Client: What is the target?

Consultant: Bacterial ribosome-recycling factor, which helps release ribosomes from messenger RNA after translation. The site spans helical surfaces and neighbouring loops.

Client: Here are the sequences.

Target: MEDLKEVRDRMEKAMAALTGDLTSFRTGRATPSLVENIIVPAYGGTQRLKVVELGTINVNDPHTVTIAPWDPSVIGEIRKGILEANIGLTPVIDNELIRIAVPELTTEQRQQFVKLLGSKLESSRVSIRQIRQDHMHEIKKAFDNKELSEEERDRAEADLQKLTDEMIKKIDELGDKKETELMTI

Starting 68-residue minibinder: SEEEREELQELLERLIEAESPEEQEEVAAEFREKFGSPQATAQKMRAAGFEAYEIQLVRFAFSSLDRQ

Structure prediction before any mutation:
Amino acid sequence: MEDLKEVRDRMEKAMAALTGDLTSFRTGRATPSLVENIIVPAYGGTQRLKVVELGTINVNDPHTVTIAPWDPSVIGEIRKGILEANIGLTPVIDNELIRIAVPELTTEQRQQFVKLLGSKLESSRVSIRQIRQDHMHEIKKAFDNKELSEEERDRAEADLQKLTDEMIKKIDELGDKKETELMTI
Amino acid sequence: SEEEREELQELLERLIEAESPEEQEEVAAEFREKFGSPQATAQKMRAAGFEAYEIQLVRFAFSSLDRQ
Repeated sequence: MEDLKEVRDRMEKAMAALTGDLTSFRTGRATPSLVENIIVPAYGGTQRLKVVELGTINVNDPHTVTIAPWDPSVIGEIRKGILEANIGLTPVIDNELIRIAVPELTTEQRQQFVKLLGSKLESSRVSIRQIRQDHMHEIKKAFDNKELSEEERDRAEADLQKLTDEMIKKIDELGDKKETELMTI
Repeated sequence: SEEEREELQELLERLIEAESPEEQEEVAAEFREKFGSPQATAQKMRAAGFEAYEIQLVRFAFSSLDRQ
């Protein structure tokens, strides 16, 4: 007897890993989310506060994030905290504001990310297909051992293929969305 | 250091040129072995003067490896 619950759980774990990879990466558009949740050890390290708690975050154009501290005395600590978060952005203090340039990616640079995305998607498809292959072997063993009728085997194989196709479609959809995001200026 | 920057640059070039998931995972594993966690590697790349997109490319390569 084939138990698709276990197979579905395995495939969904692989999908969660892919989803995590894709959401952990954000292309360089100027949004408050780039910095708002960074924890800054403020006031000589006595308070650990998010950037959004320490000042107003503004995005006036797609290439620049600015932070206006509520308390100007901690501006150096905010800058240092953003640097130490190592998000690849360099904050500069300018007239009691912190200014962060978010560089625009060239087409070539975007293609480098799309290439890496493609490899992550294919690795996920391979994982899904391997899970299917493992379970196909179990179905065949159960049939050969007379634990399944021909009709039960055919149904189990059809259900497994339907589940596999569903997962591959989800991978393709995630990939299309992320590629569109990467290629949009 | 200059030696550290050269080593980071070589790994980055290998990552960009990799054509398969296996090659990309191999390079990401070497980044981790030589320079540490994604956070530590990013810090060293920033200190060595790498551009933001280069650091983010390497961080993207790390993500699936770190889940294993």

Consultant: All structures and outcomes here are computed, not measured. Each trial is compared with the working design, the best so far. Swaps are always in the binder, and the residues they touch belong to the target.

Client: The first trial is Glu19Asp with Gln39Asn. Glu19 forms a salt bridge with target Lys115, and Gln39 hydrogen-bonds to the backbone of Glu84.

Consultant: The pair is predicted to strengthen binding, and both carry forward. Asp19 keeps the bridge, while Asn39 only grazes target residues 84 to 86. These contacts don't explain the gain.

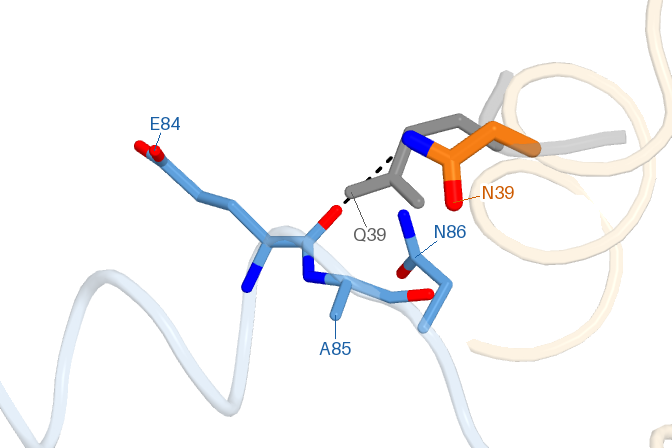
Gln39Asn near target Glu84, Ala85 and Asn86, with the old side chain gray, the new orange and target residues blue. Dashes in these pictures mark polar contacts in a single prediction; the text counts only contacts that most of the models share.

Client: What about Ala47Glu, Ala52Leu and Leu57Phe? Ala47 has no lasting contact, Ala52 rests on target Gly88, and Leu57 on Gln112, Phe113 and Leu116.

Consultant: Predicted binding strengthens, and all three join the working design. Leu52 reaches target Thr27, Gly88, Leu89 and Val102, Phe57 keeps leucine's partners, and Glu47 stays uninvolved. Larger hydrophobic side chains probably fill the interface better, though no swap is isolated.

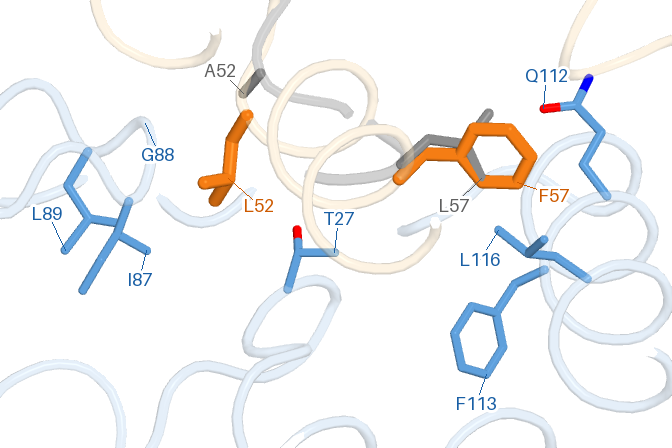
Ala52Leu and Leu57Phe with target Thr27, Gly88, Leu89, Gln112, Phe113 and Leu116.

Client: And Ala42Val, Phe57Asn and Ala61Leu? Ala42 touches target Asn86, Phe57 covers Gln112, Phe113 and Leu116, and Ala61 meets Leu116.

Consultant: They are predicted to weaken binding sharply, leaving no reliable pose. Polar asparagine probably suits that greasy patch poorly, and bulk at either alanine could cause crowding.

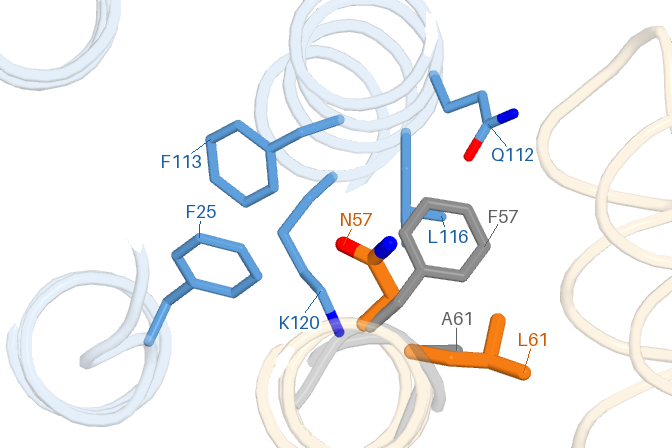
Phe57Asn and Ala61Leu laid onto the earlier pose, near target Gln112, Phe113 and Leu116.

Client: How do Pro21Asn and Phe62Leu fare? Pro21 lies against target Ser119, and Phe62 brushes Lys120.

Consultant: Binding is predicted to weaken. Asn21 adds a hydrogen bond to Ser119 and Leu62 remains peripheral, but packing is lost elsewhere, including binder Leu52 against target Thr27. Proline's rigidity may help position the binder's second helix.

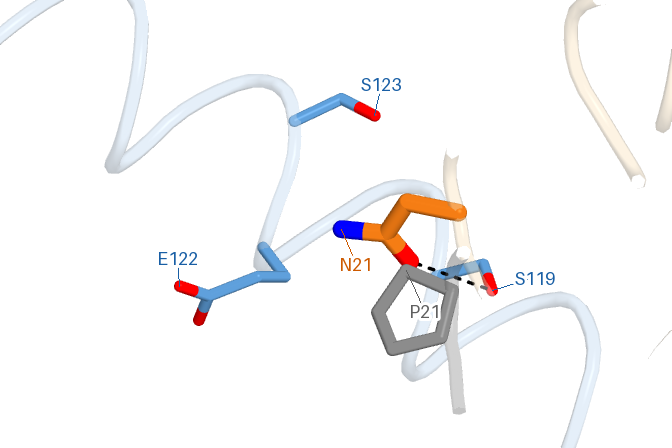
Pro21Asn beside target Ser119, Glu122 and Ser123.

Client: Next are Arg46Tyr, Glu51Leu and Leu52Ile. Arg46 leans on target Leu83, Glu51 skims Gln109, and Leu52 contacts Thr27, Gly88, Leu89 and Val102.

Consultant: This set is predicted to weaken binding. The binder shifts, and all three new side chains gather on target Ile87, with Ile52 also reaching Leu34. That cluster apparently cannot repay the lost contacts, including those with target Asn86 and Phe25.

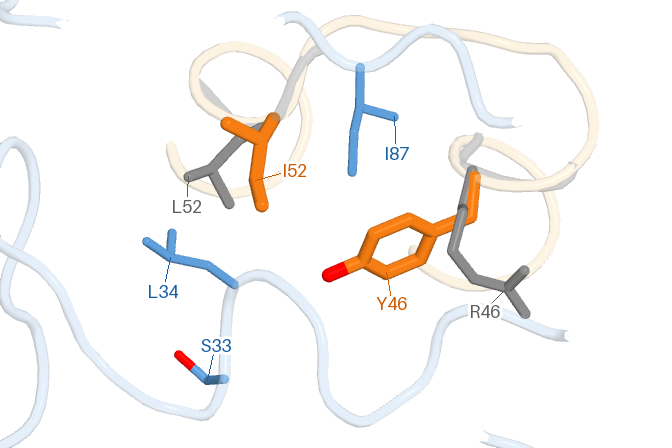
Leu52Ile and Arg46Tyr near target Ser33, Leu34 and Ile87, with the old binder laid onto the new pose.

Client: What about Leu52Lys, Ile55Val and Phe57Trp? Leu52 and Ile55 both rest on target Gly88, and Phe57 on the Phe113 patch.

Consultant: Predicted binding weakens greatly, and no pose can be trusted. Lysine may bring charge into a largely nonpolar spot, valine offers less reach, and tryptophan may be oversized.

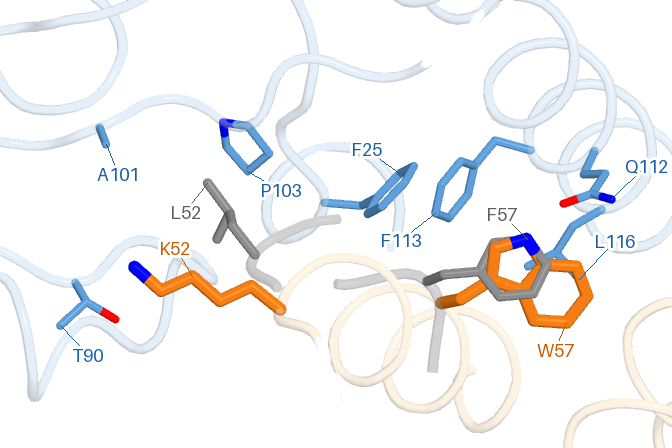
Phe57Trp and Leu52Lys with target Phe25, Thr90, Ala101, Phe113 and Leu116.

Client: And Arg46Met with Ser64Pro? Arg46 contacts target Leu83, while Ser64 hardly reaches Asp21.

Consultant: Together they are predicted to weaken binding. Pro64 settles against Asp21, but Met46 moves to target Ile87 and the pose shifts, costing binder Asn39 and Ala42 their contact with Asn86. As with tyrosine, a hydrophobic replacement at 46 may draw the binder out of place.

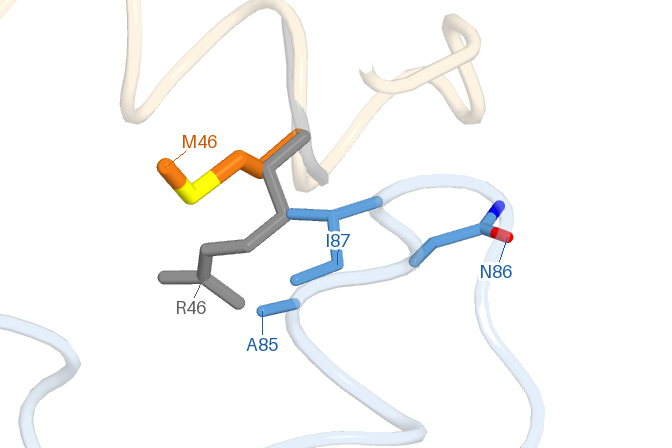
Arg46Met near target Ala85, Asn86 and Ile87, with the old binder laid onto the new pose.

Client: What if Phe57Trp comes with Glu25Met? Glu25 grazes target Ser123, and Phe57 sits on Gln112, Phe113 and Leu116.

Consultant: That is predicted to weaken binding severely, with no dependable pose. Tryptophan is common to two such collapses, suggesting a size limit at 57, although it never appears alone.

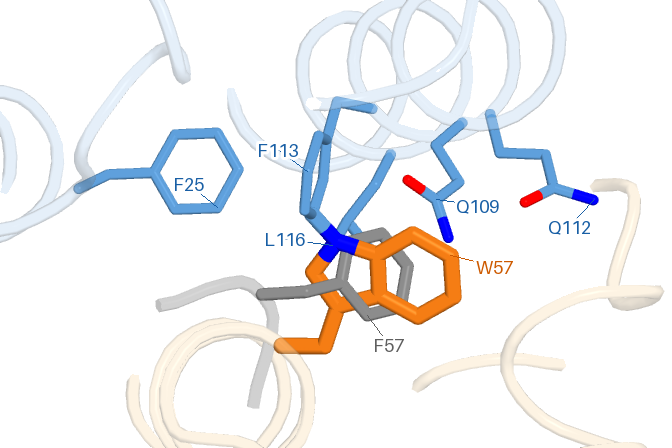
Phe57Trp among target Phe25, Gln109, Gln112, Phe113 and Leu116.

Client: How about Arg59His and Ser63Gln? Arg59 hydrogen-bonds to the backbone of target Asn86, and Ser63 lightly touches Asp21 and Lys120.

Consultant: The prediction is weaker binding. Gln63 presses on Asp21 and hydrogen-bonds to target Ser24, but His59 loses steady contact, and packing on Asn86 and Leu83 disappears. Histidine is probably too short to replace arginine's link.

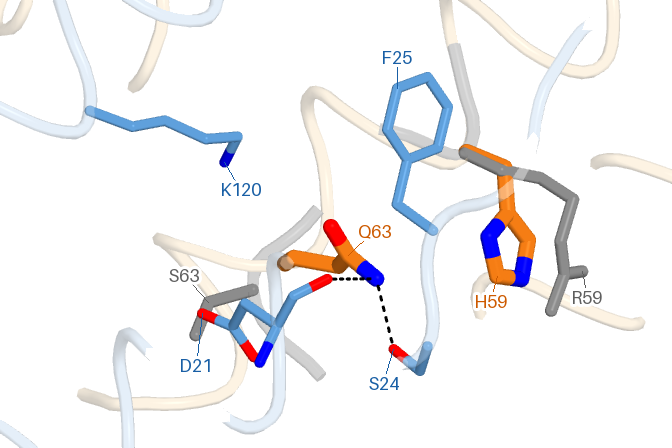
Ser63Gln and Arg59His with target Asp21, Ser24, Phe25 and Lys120, the old binder laid onto the new pose.

Client: Then Gln24Ser and Ala61Pro? Both original residues touch target Leu116, and Gln24 also hydrogen-bonds to Ser119.

Consultant: These are predicted to weaken binding drastically, and no credible pose emerges. Proline lacks a backbone amide hydrogen and may distort the end of the binder's main contact helix, though serine could contribute.

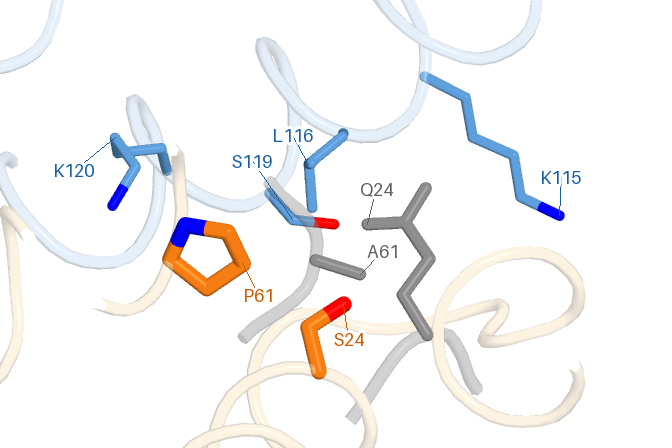
Gln24Ser and Ala61Pro near target Lys115, Leu116, Ser119 and Lys120.

Client: And Gln24Ala with Gln43Arg? Gln24 has those same contacts, and Gln43 just brushes target Asn86.

Consultant: This pair is predicted to strengthen binding and enters the working design. Ala24 only skims Leu116 and Arg43 remains marginal. However, binder Pro21 now reaches target Glu122, Glu25 hydrogen-bonds to Ser123, and Ser64 to the backbone of Ala17. A smaller residue at 24 may let the helix settle closer, which would make proline the likelier problem in the previous trial.

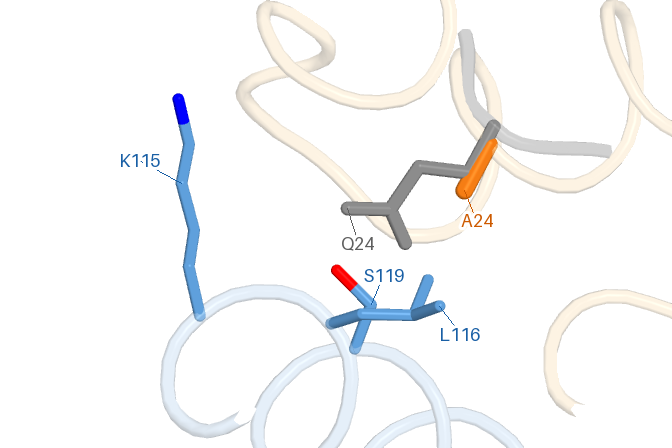
Gln24Ala beside target Lys115, Leu116 and Ser119.

Client: What about Pro21Ser, Tyr53Thr and Arg67Thr? Pro21 touches target Ser119 and Glu122. Tyr53 contacts Phe25, Leu105 and Gln109, hydrogen-bonding to Gln112 and the Gln109 backbone. Arg67 forms a salt bridge with Asp21 and a hydrogen bond with Ser24.

Consultant: Predicted binding weakens substantially. Ser21 loses Glu122, Thr53 gains Pro103 but loses Phe25 and Gln112, and Thr67 makes no lasting contact. Losing aromatic packing and a charge pair together plausibly explains the drop.

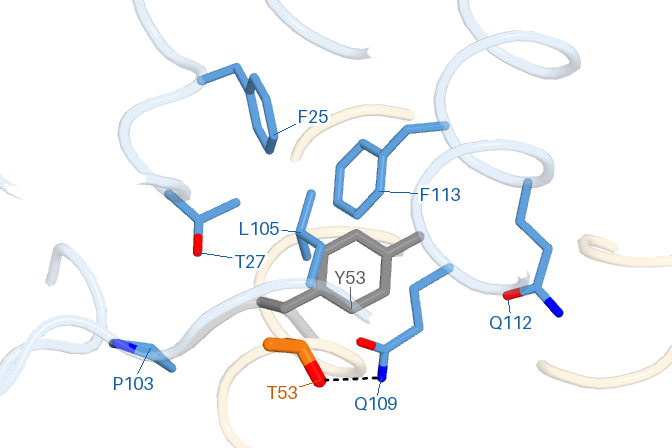
Tyr53Thr with target Phe25, Pro103, Leu105, Gln109 and Gln112.

Client: And Ala29Glu with Ser63Gln? Ala29 has no stable contact, and Ser63 grazes target Asp21 and Lys120.

Consultant: They are predicted to weaken binding. Glu29 stays uninvolved and Gln63 again engages Asp21 and Ser24, but binder Phe62 and Ser64 lose their hydrogen bonds to target Lys120 and Ala17. Glutamine may displace its own loop.

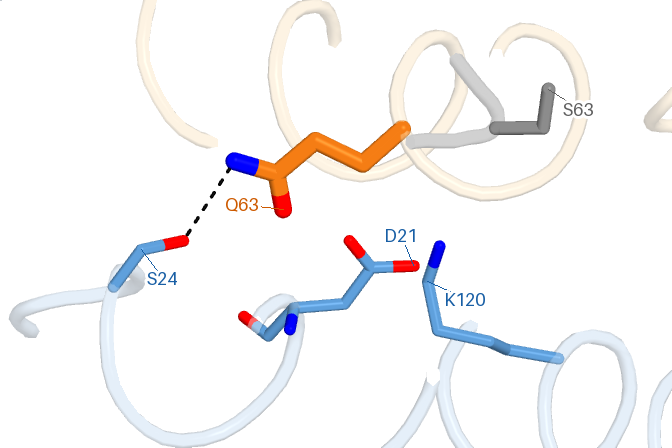
Ser63Gln near target Asp21, Ser24 and Lys120.

Client: How does Arg46Ser with Ser63Gln do? Arg46 rests on target Leu83, and Ser63 makes the same faint contacts.

Consultant: Binding is again predicted to weaken. Ser46 hydrogen-bonds to the backbone of target Ala85 and Asn86, and Gln63 to Ser24. Yet binder Asn39 and Ala42 leave Asn86, and Leu52 leaves Val102. The new bonds apparently don't offset the lost packing.

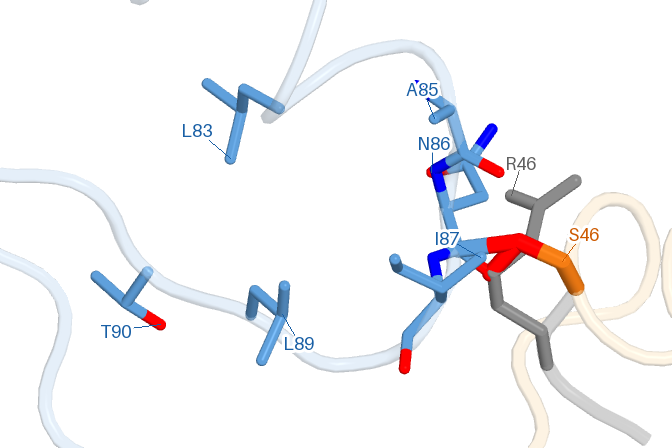
Arg46Ser with target Leu83, Ala85, Asn86 and Ile87.

Client: And Pro38Ser with Ser63Gln? Pro38 has no steady partner, and Ser63 still skims target Asp21 and Lys120.

Consultant: This too is predicted to weaken binding. Ser38 gains no partner, Gln63 contacts Asp21 and Ser24, and the same two loop hydrogen bonds vanish. The repetition points to glutamine, though it is never isolated.

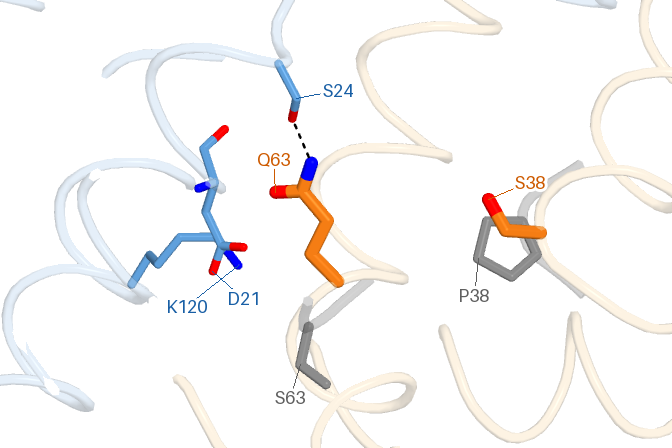
Ser63Gln and Pro38Ser, with target Asp21, Ser24 and Lys120.

Client: Which design is best overall?

Consultant: The one carrying Glu19Asp, Gln24Ala, Gln39Asn, Gln43Arg, Ala47Glu, Ala52Leu and Leu57Phe. It is predicted to bind far more strongly than the start, with a confidently modelled interface.

Its sequence: SEEEREELQELLERLIEADSPEEAEEVAAEFREKFGSPNATARKMREAGFELYEIQFVRFAFSSLDRQ

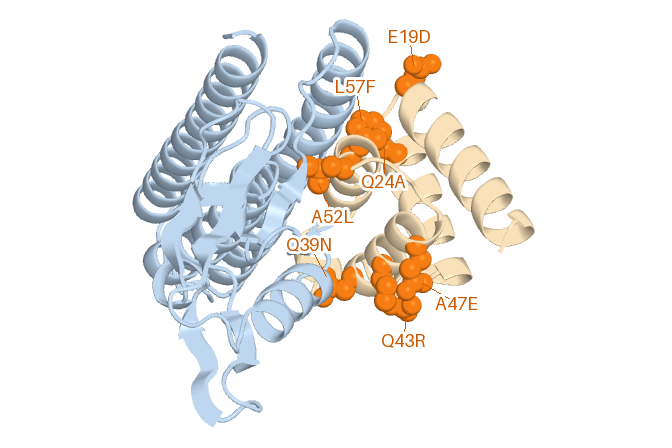
The final complex, target pale blue and binder pale orange, with side chains that differ from the start as orange spheres.

Client: So what does this target want from a binder?

Consultant: The predictions favor a hydrophobic and aromatic face on the binder's fourth helix: Leu52 against target Leu89 and Val102, Tyr53 against Phe25 and Leu105, and Phe57 against Phe113 and Leu116. Phe60, never varied, nests among target Leu22, Phe25, Leu116 and Leu117.

Around that core, they favor an acidic residue at binder position 19 for target Lys115, and long arginines at 46, 59 and 67 for Leu83, the Asn86 backbone and Asp21. They also favor proline at 21, alanine at 24 and 61, and serine at 63.

Since swaps came in groups, the cautions are inferences: avoid asparagine or tryptophan at 57, charge at 52, bulk or proline at 61, glutamine at 63, and new hydrogen bonds that cost existing packing.